# Designing an antibody Fv against Alistipes cytosine deaminase

Target, cytosine deaminase from Alistipes: MSVSSPMNSSAQPCRRIASNRLWTPRGIVRDPLVEVAEGGRILSVRSCGEPDRLPATEFYAGLLVPGFPSDCRAVFERLRAASASLSEQLPGLVRSDGVLVVISGLDYDTLRLTAQSRIRRL

Starting Fv, numbered sequentially along its heavy (H:) and light (L:) chains: VH: QVQLVQSGAEVKKPGSSVKVSCKASGGSLINHELSWVRQAPGQGLEYLGWIIISSGETKYNEKFKGRVTITADKSTSTAYMELSSLRSEDTAVYYCARLPDLIYDPYDDFDYWGQGTMVTVSS VL: DVVMTQSPLSLPVTLGQPASISCRSSQSLDAYGFVGPFYWFQQRPGQSPRRLIYKVSNRDSGVPDRFSGSGSGTDFTLKISRVEAEDVGVYYCMQALEFPDTFGQGTKLEIK

All structures and outcomes here are computed predictions, and none is measured in an experiment.

## The CDR-H3 and CDR-L1 loops

Is the variant with L to S at position H:102 and Y to V at position H:107 predicted to bind worse than the starting design?

Result: Yes, it is predicted to be worse. Neither design can be placed reliably on the target, so contacts cannot explain the cost of shrinking these CDR-H3 side chains. The start remains the parent sequence, on which variants are built until one improves on it.

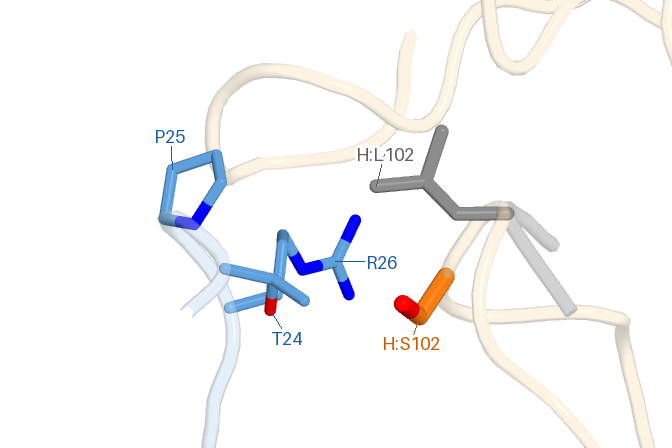
L to S at position H:102, with the old side chain gray, the new one orange, and target T24, P25 and R26 blue. In every panel, a dashed line is a polar contact in that particular model; the text goes by what most predictions agree on, which may be fewer bonds.

Is F to L at position L:34, in CDR-L1, tolerated without loss of predicted affinity?

Result: No, predicted affinity is lost. A branched aliphatic side chain replaces the aromatic ring, and the binding arrangement stays uncertain.

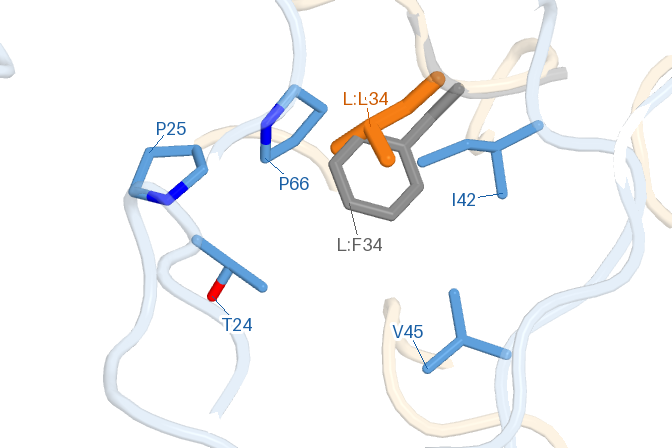
F to L at position L:34, with target T24, P25, I42 and P66.

Is modelled binding enhanced by F to A at position L:34?

Result: No, modelled binding is diminished. Only a methyl group remains, and again there is no dependable structure to interpret.

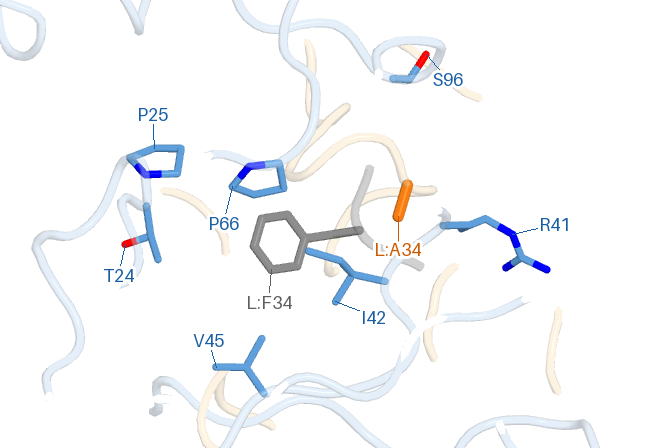
F to A at position L:34, with target P25, R41, I42 and P66.

Is the variant with F to M at position L:34 expected to bind worse than the parent sequence?

Result: Yes, weaker binding is expected, with placement still unresolved. Three nonaromatic replacements have now lost ground, suggesting that the ring offers more than hydrophobicity alone.

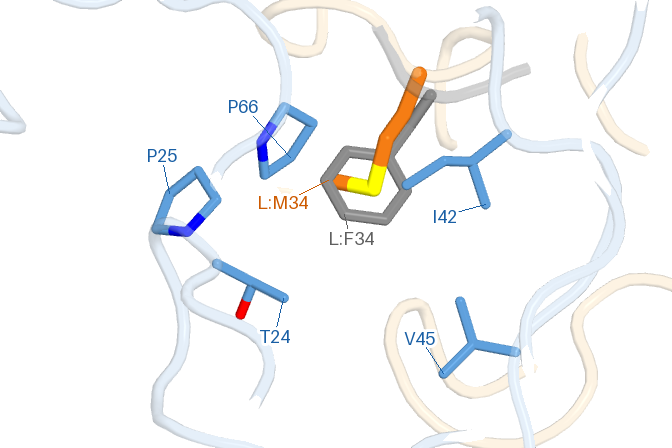
F to M at position L:34, with target T24, P25, I42 and P66.

Is L to Y at position H:102 tolerated without loss of computed affinity?

Result: No, computed affinity falls. The substitution adds a ring and a hydroxyl to CDR-H3, but the complex is too uncertain to show why that hurts.

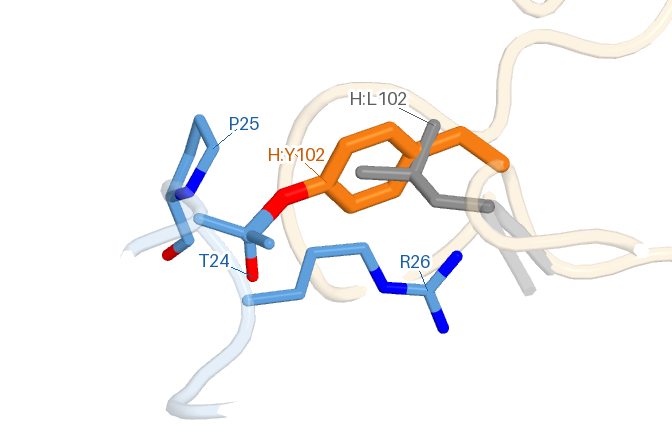
L to Y at position H:102, with target T24, P25 and R26.

Is predicted binding enhanced by I to Y at position H:103 together with Y to D at position H:104?

Result: No, predicted binding is diminished. The pair shifts a ring along CDR-H3 and adds a negative charge. No reliable contacts emerge, and neither substitution can be blamed alone.

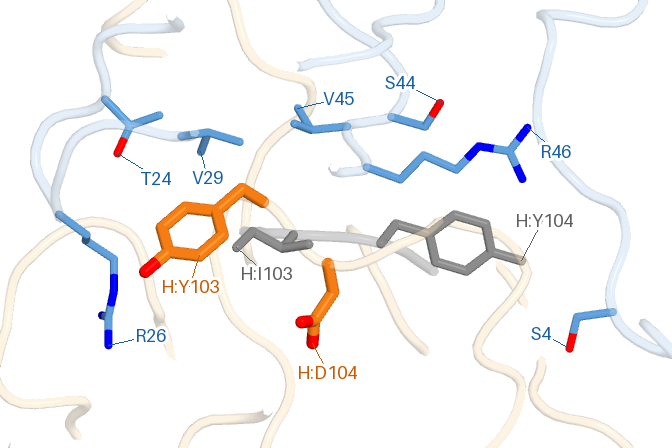
I to Y at position H:103 and Y to D at position H:104, with target R26, V29, V45 and R46.

Is the variant with I to K at position H:103 and P to F at position L:37 predicted to bind worse than the parent sequence?

Result: No, it is predicted to bind better, and it becomes the parent sequence. The Fv now takes a definite position on the target. H:K103 rests against target V29, plausibly through the hydrocarbon part of its side chain, while L:F37 in CDR-L1 grazes target I42. Either substitution, or both, could be responsible.

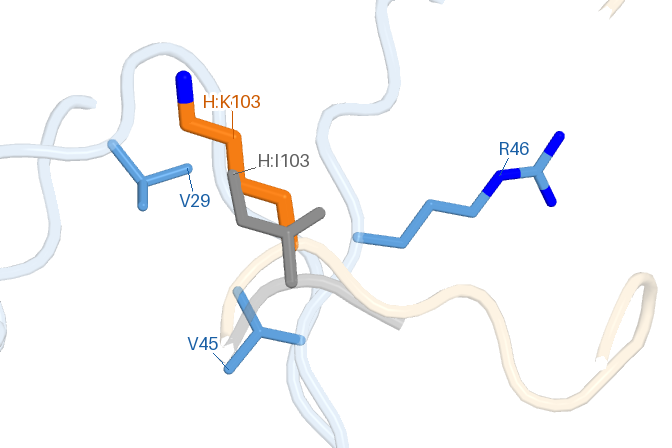
I to K at position H:103, with target V29, V45 and R46.

## CDR-L3 and its neighboring loops

Are F to W at position L:34 and F to M at position L:99 tolerated together without loss of predicted affinity?

Result: No, predicted affinity drops sharply. In the parent sequence, L:F34 nestles among target T24, P25, I42 and P66, and L:F99 in CDR-L3 brushes target R26. The variant no longer docks convincingly. Tryptophan may be too bulky for that site, although the second substitution could also contribute.

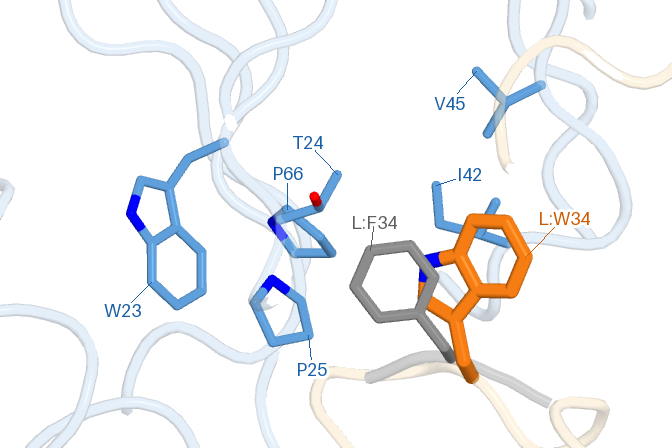
F to W at position L:34, with target W23, T24, P25, I42 and P66.

Is computed binding enhanced by A to I at position L:96?

Result: Yes, computed binding is enhanced, and the substitution is carried forward. This CDR-L3 residue hydrogen-bonds through its backbone to target R26 both before and after, so the contacts do not explain the gain. The larger side chain might steady the loop.

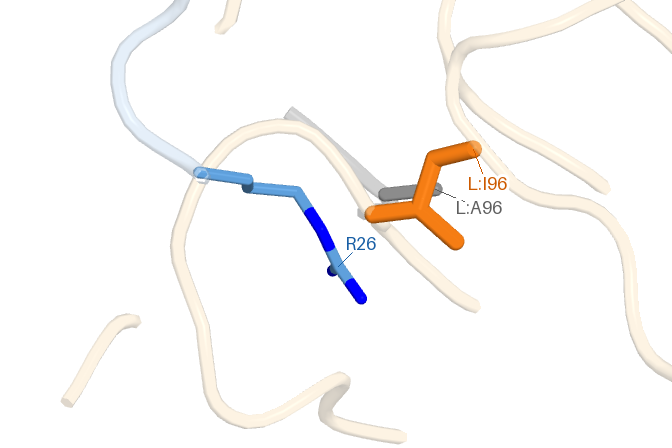
A to I at position L:96, with target R26.

Is the variant with K to Y at position H:103 expected to bind worse than the parent sequence?

Result: Yes, it is expected to bind far worse. Tyrosine keeps lysine's contact with target V29 and also reaches target S47, while H:Y104 gains contact with target S44. These additions do not account for the loss. Lysine's charge or flexibility may matter more than extra contact.

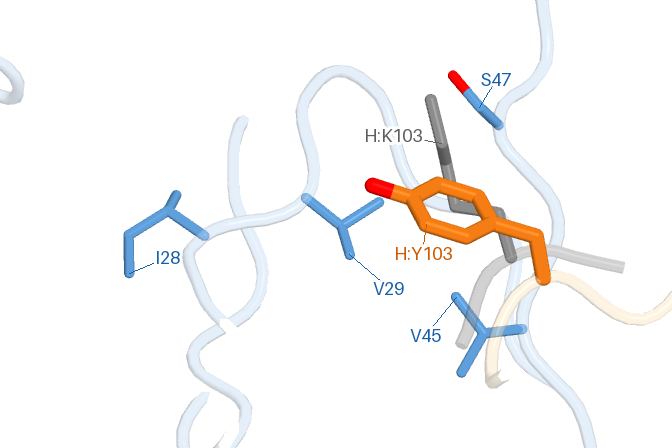
K to Y at position H:103, with target I28, V29, V45 and S47.

Are L to R at position L:97 and D to P at position L:101 tolerated without loss of modelled affinity?

Result: No, the modelled loss is large. In the parent CDR-L3, L:L97 lies against target P25 and L:D101 forms a salt bridge with target R26. The variant has no well-defined placement. Removing an acid and adding a positive charge near a target arginine is probably unfavorable, and proline may distort the loop, but these effects cannot be separated.

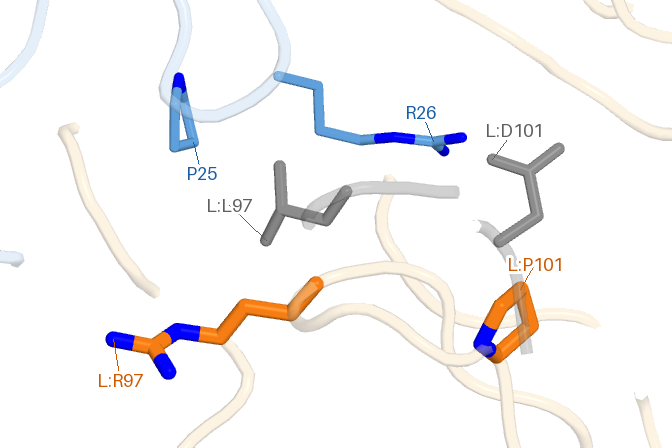
L to R at position L:97 and D to P at position L:101, with target P25 and R26.

Is predicted binding enhanced by K to Y at position H:103 combined with P to D at position H:106?

Result: No, predicted binding is diminished. H:Y103 still meets target V29 and adds a hydrogen bond to the backbone of target R26. H:P106 leans on target R46, whereas aspartate finds no lasting target partner despite its complementary charge. Tyrosine alone causes a larger drop, so this loss cannot simply be assigned to removing proline.

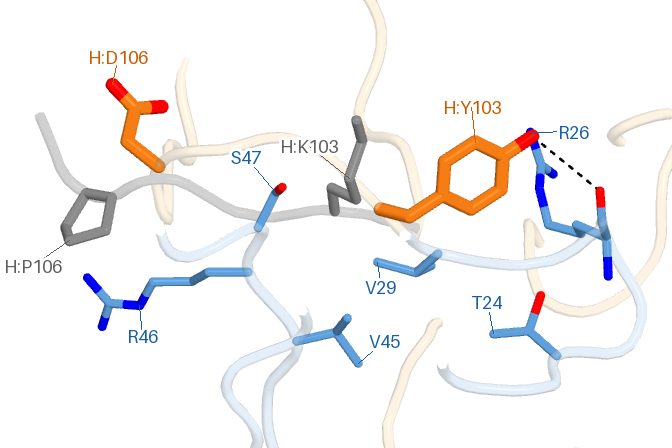
K to Y at position H:103 and P to D at position H:106, with target R26, V29 and R46.

## CDR-L1 and the strand around target I42

Is the variant with G to T at position L:33 predicted to bind worse than the parent sequence?

Result: Yes, the prediction is far worse. L:G33 makes a backbone-to-backbone hydrogen bond with target I42, and with threonine the Fv's position becomes uncertain. Glycine probably permits a close approach or backbone shape that a branched side chain resists.

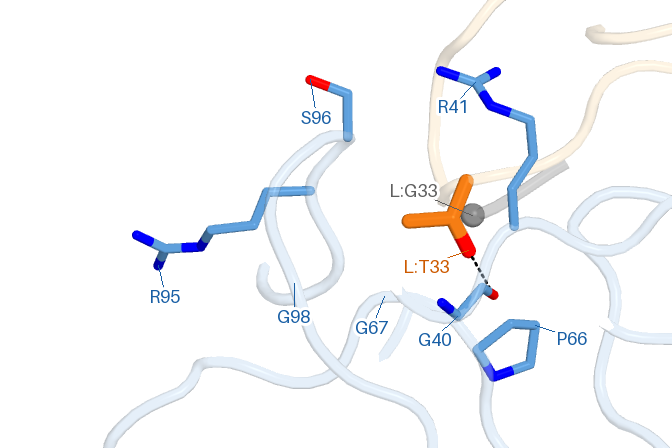
G to T at position L:33, with target G40, R41, P66 and G67.

Is F to Y at position L:34 tolerated without loss of computed affinity?

Result: Yes, and computed affinity even improves, making this the parent sequence. The ring stays among target T24, P25, I42 and P66, and the residue gains a hydrogen bond to the backbone of target W23. The added hydroxyl likely supplies a polar anchor while preserving the ring's fit.

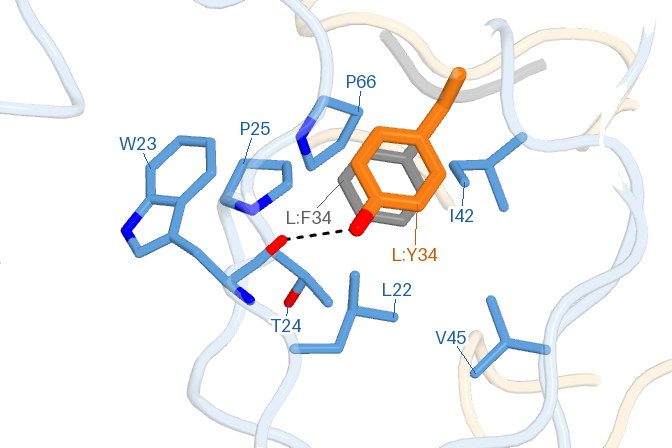
F to Y at position L:34, with target W23, T24, P25, I42 and P66.

Is modelled binding enhanced by V to Y at position L:35 with F to I at position L:37?

Result: No, modelled binding is greatly diminished. L:Y35 keeps valine's backbone hydrogen bond with target I42 and its contact with target L43. It also touches target R41 and M7, hydrogen-bonding to the latter's backbone. L:F37, however, sits against target L43 in the parent sequence, and isoleucine holds no stable target contact. Gains near the possibly flexible target N-terminus may not repay that loss, though neither substitution is tested alone.

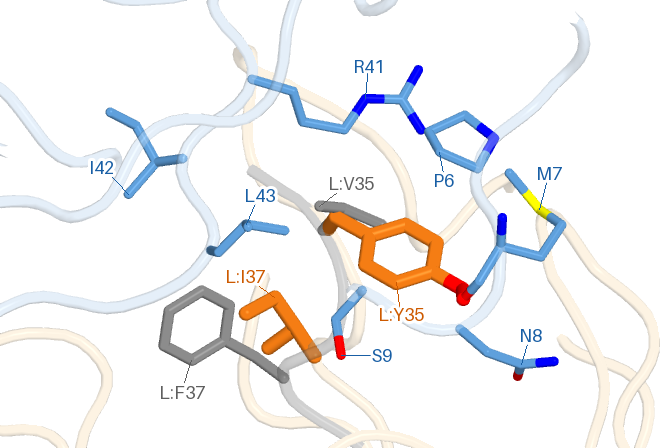
V to Y at position L:35 and F to I at position L:37, with target M7, R41, I42 and L43.

## CDR-H3 and the strand around target V45

Is the variant with Y to D at position H:104 and F to S at position H:110 expected to bind worse than the parent sequence?

Result: No, better binding is expected, and both substitutions are kept. H:Y104 only skims target V45, and aspartate makes similarly faint contact with target V45, R46 and S47. Position H:110 has no persistent target contact before or after. Attraction to target R46 or a change in loop shape is possible, but the contacts establish neither.

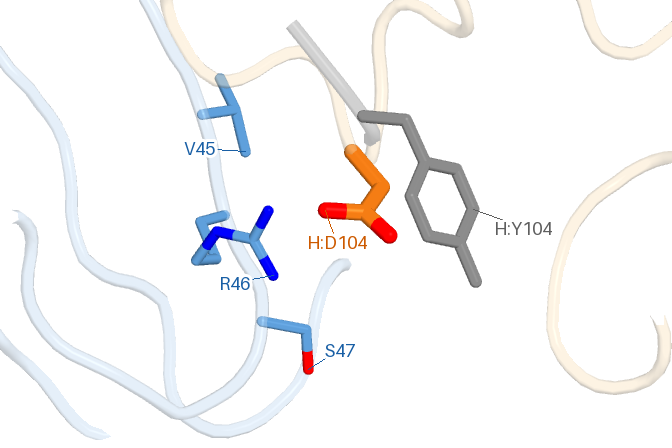
Y to D at position H:104, with target V45, R46 and S47.

## The whole interface

The best design carries H:K103, H:D104, H:S110, L:Y34, L:F37 and L:I96. It is predicted to bind far better than the start, with a confidently modelled interface.

Its sequence is: VH: QVQLVQSGAEVKKPGSSVKVSCKASGGSLINHELSWVRQAPGQGLEYLGWIIISSGETKYNEKFKGRVTITADKSTSTAYMELSSLRSEDTAVYYCARLPDLKDDPYDDSDYWGQGTMVTVSS VL: DVVMTQSPLSLPVTLGQPASISCRSSQSLDAYGYVGFFYWFQQRPGQSPRRLIYKVSNRDSGVPDRFSGSGSGTDFTLKISRVEAEDVGVYYCMQILEFPDTFGQGTKLEIK

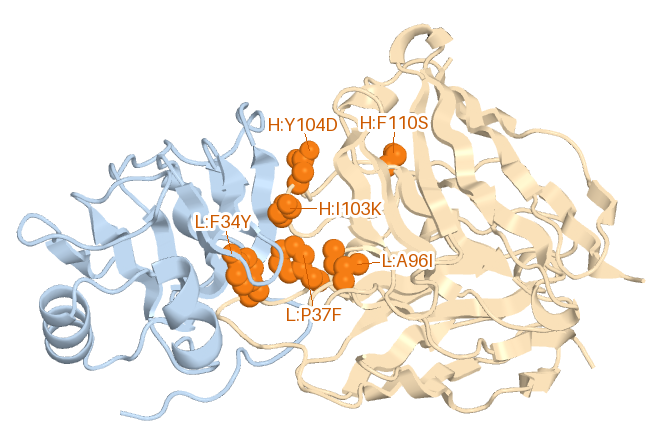
The final complex, with the target pale blue, the binder pale orange, and side chains that differ from the start as orange spheres.

Against this target, the predictions favor a CDR-L1 that pairs with the backbone of target I42 through L:G33 and L:V35. Position L:34 suits a single aromatic ring, preferably tyrosine, which also bonds to the backbone of target W23. Nearby, L:Y32 covers target W23, P25 and V94, while target L43 receives nonpolar contacts from L:V35 and L:F37 and a hydrogen bond to its backbone from L:K55.

Around target R26, they favor an acid at L:101, a ring at L:99 and isoleucine at L:96. In CDR-H3, the favored arrangement sets aliphatic H:L102 against target T24 to R26 and long, flexible H:K103 against target R26, G27 and V29. H:D105 pairs with the backbone of target V45, while H:P106 and H:Y107 meet target R46 and S44, respectively. Several of these preferences rest only on modelled contacts or paired substitutions.

The predictions argue against threonine at L:33, nonaromatic side chains at L:34, and tyrosine at H:102 or H:103. Paired variants also suggest caution about tryptophan at L:34, removing the ring at L:37, or giving up the salt bridge from L:D101 to target R26.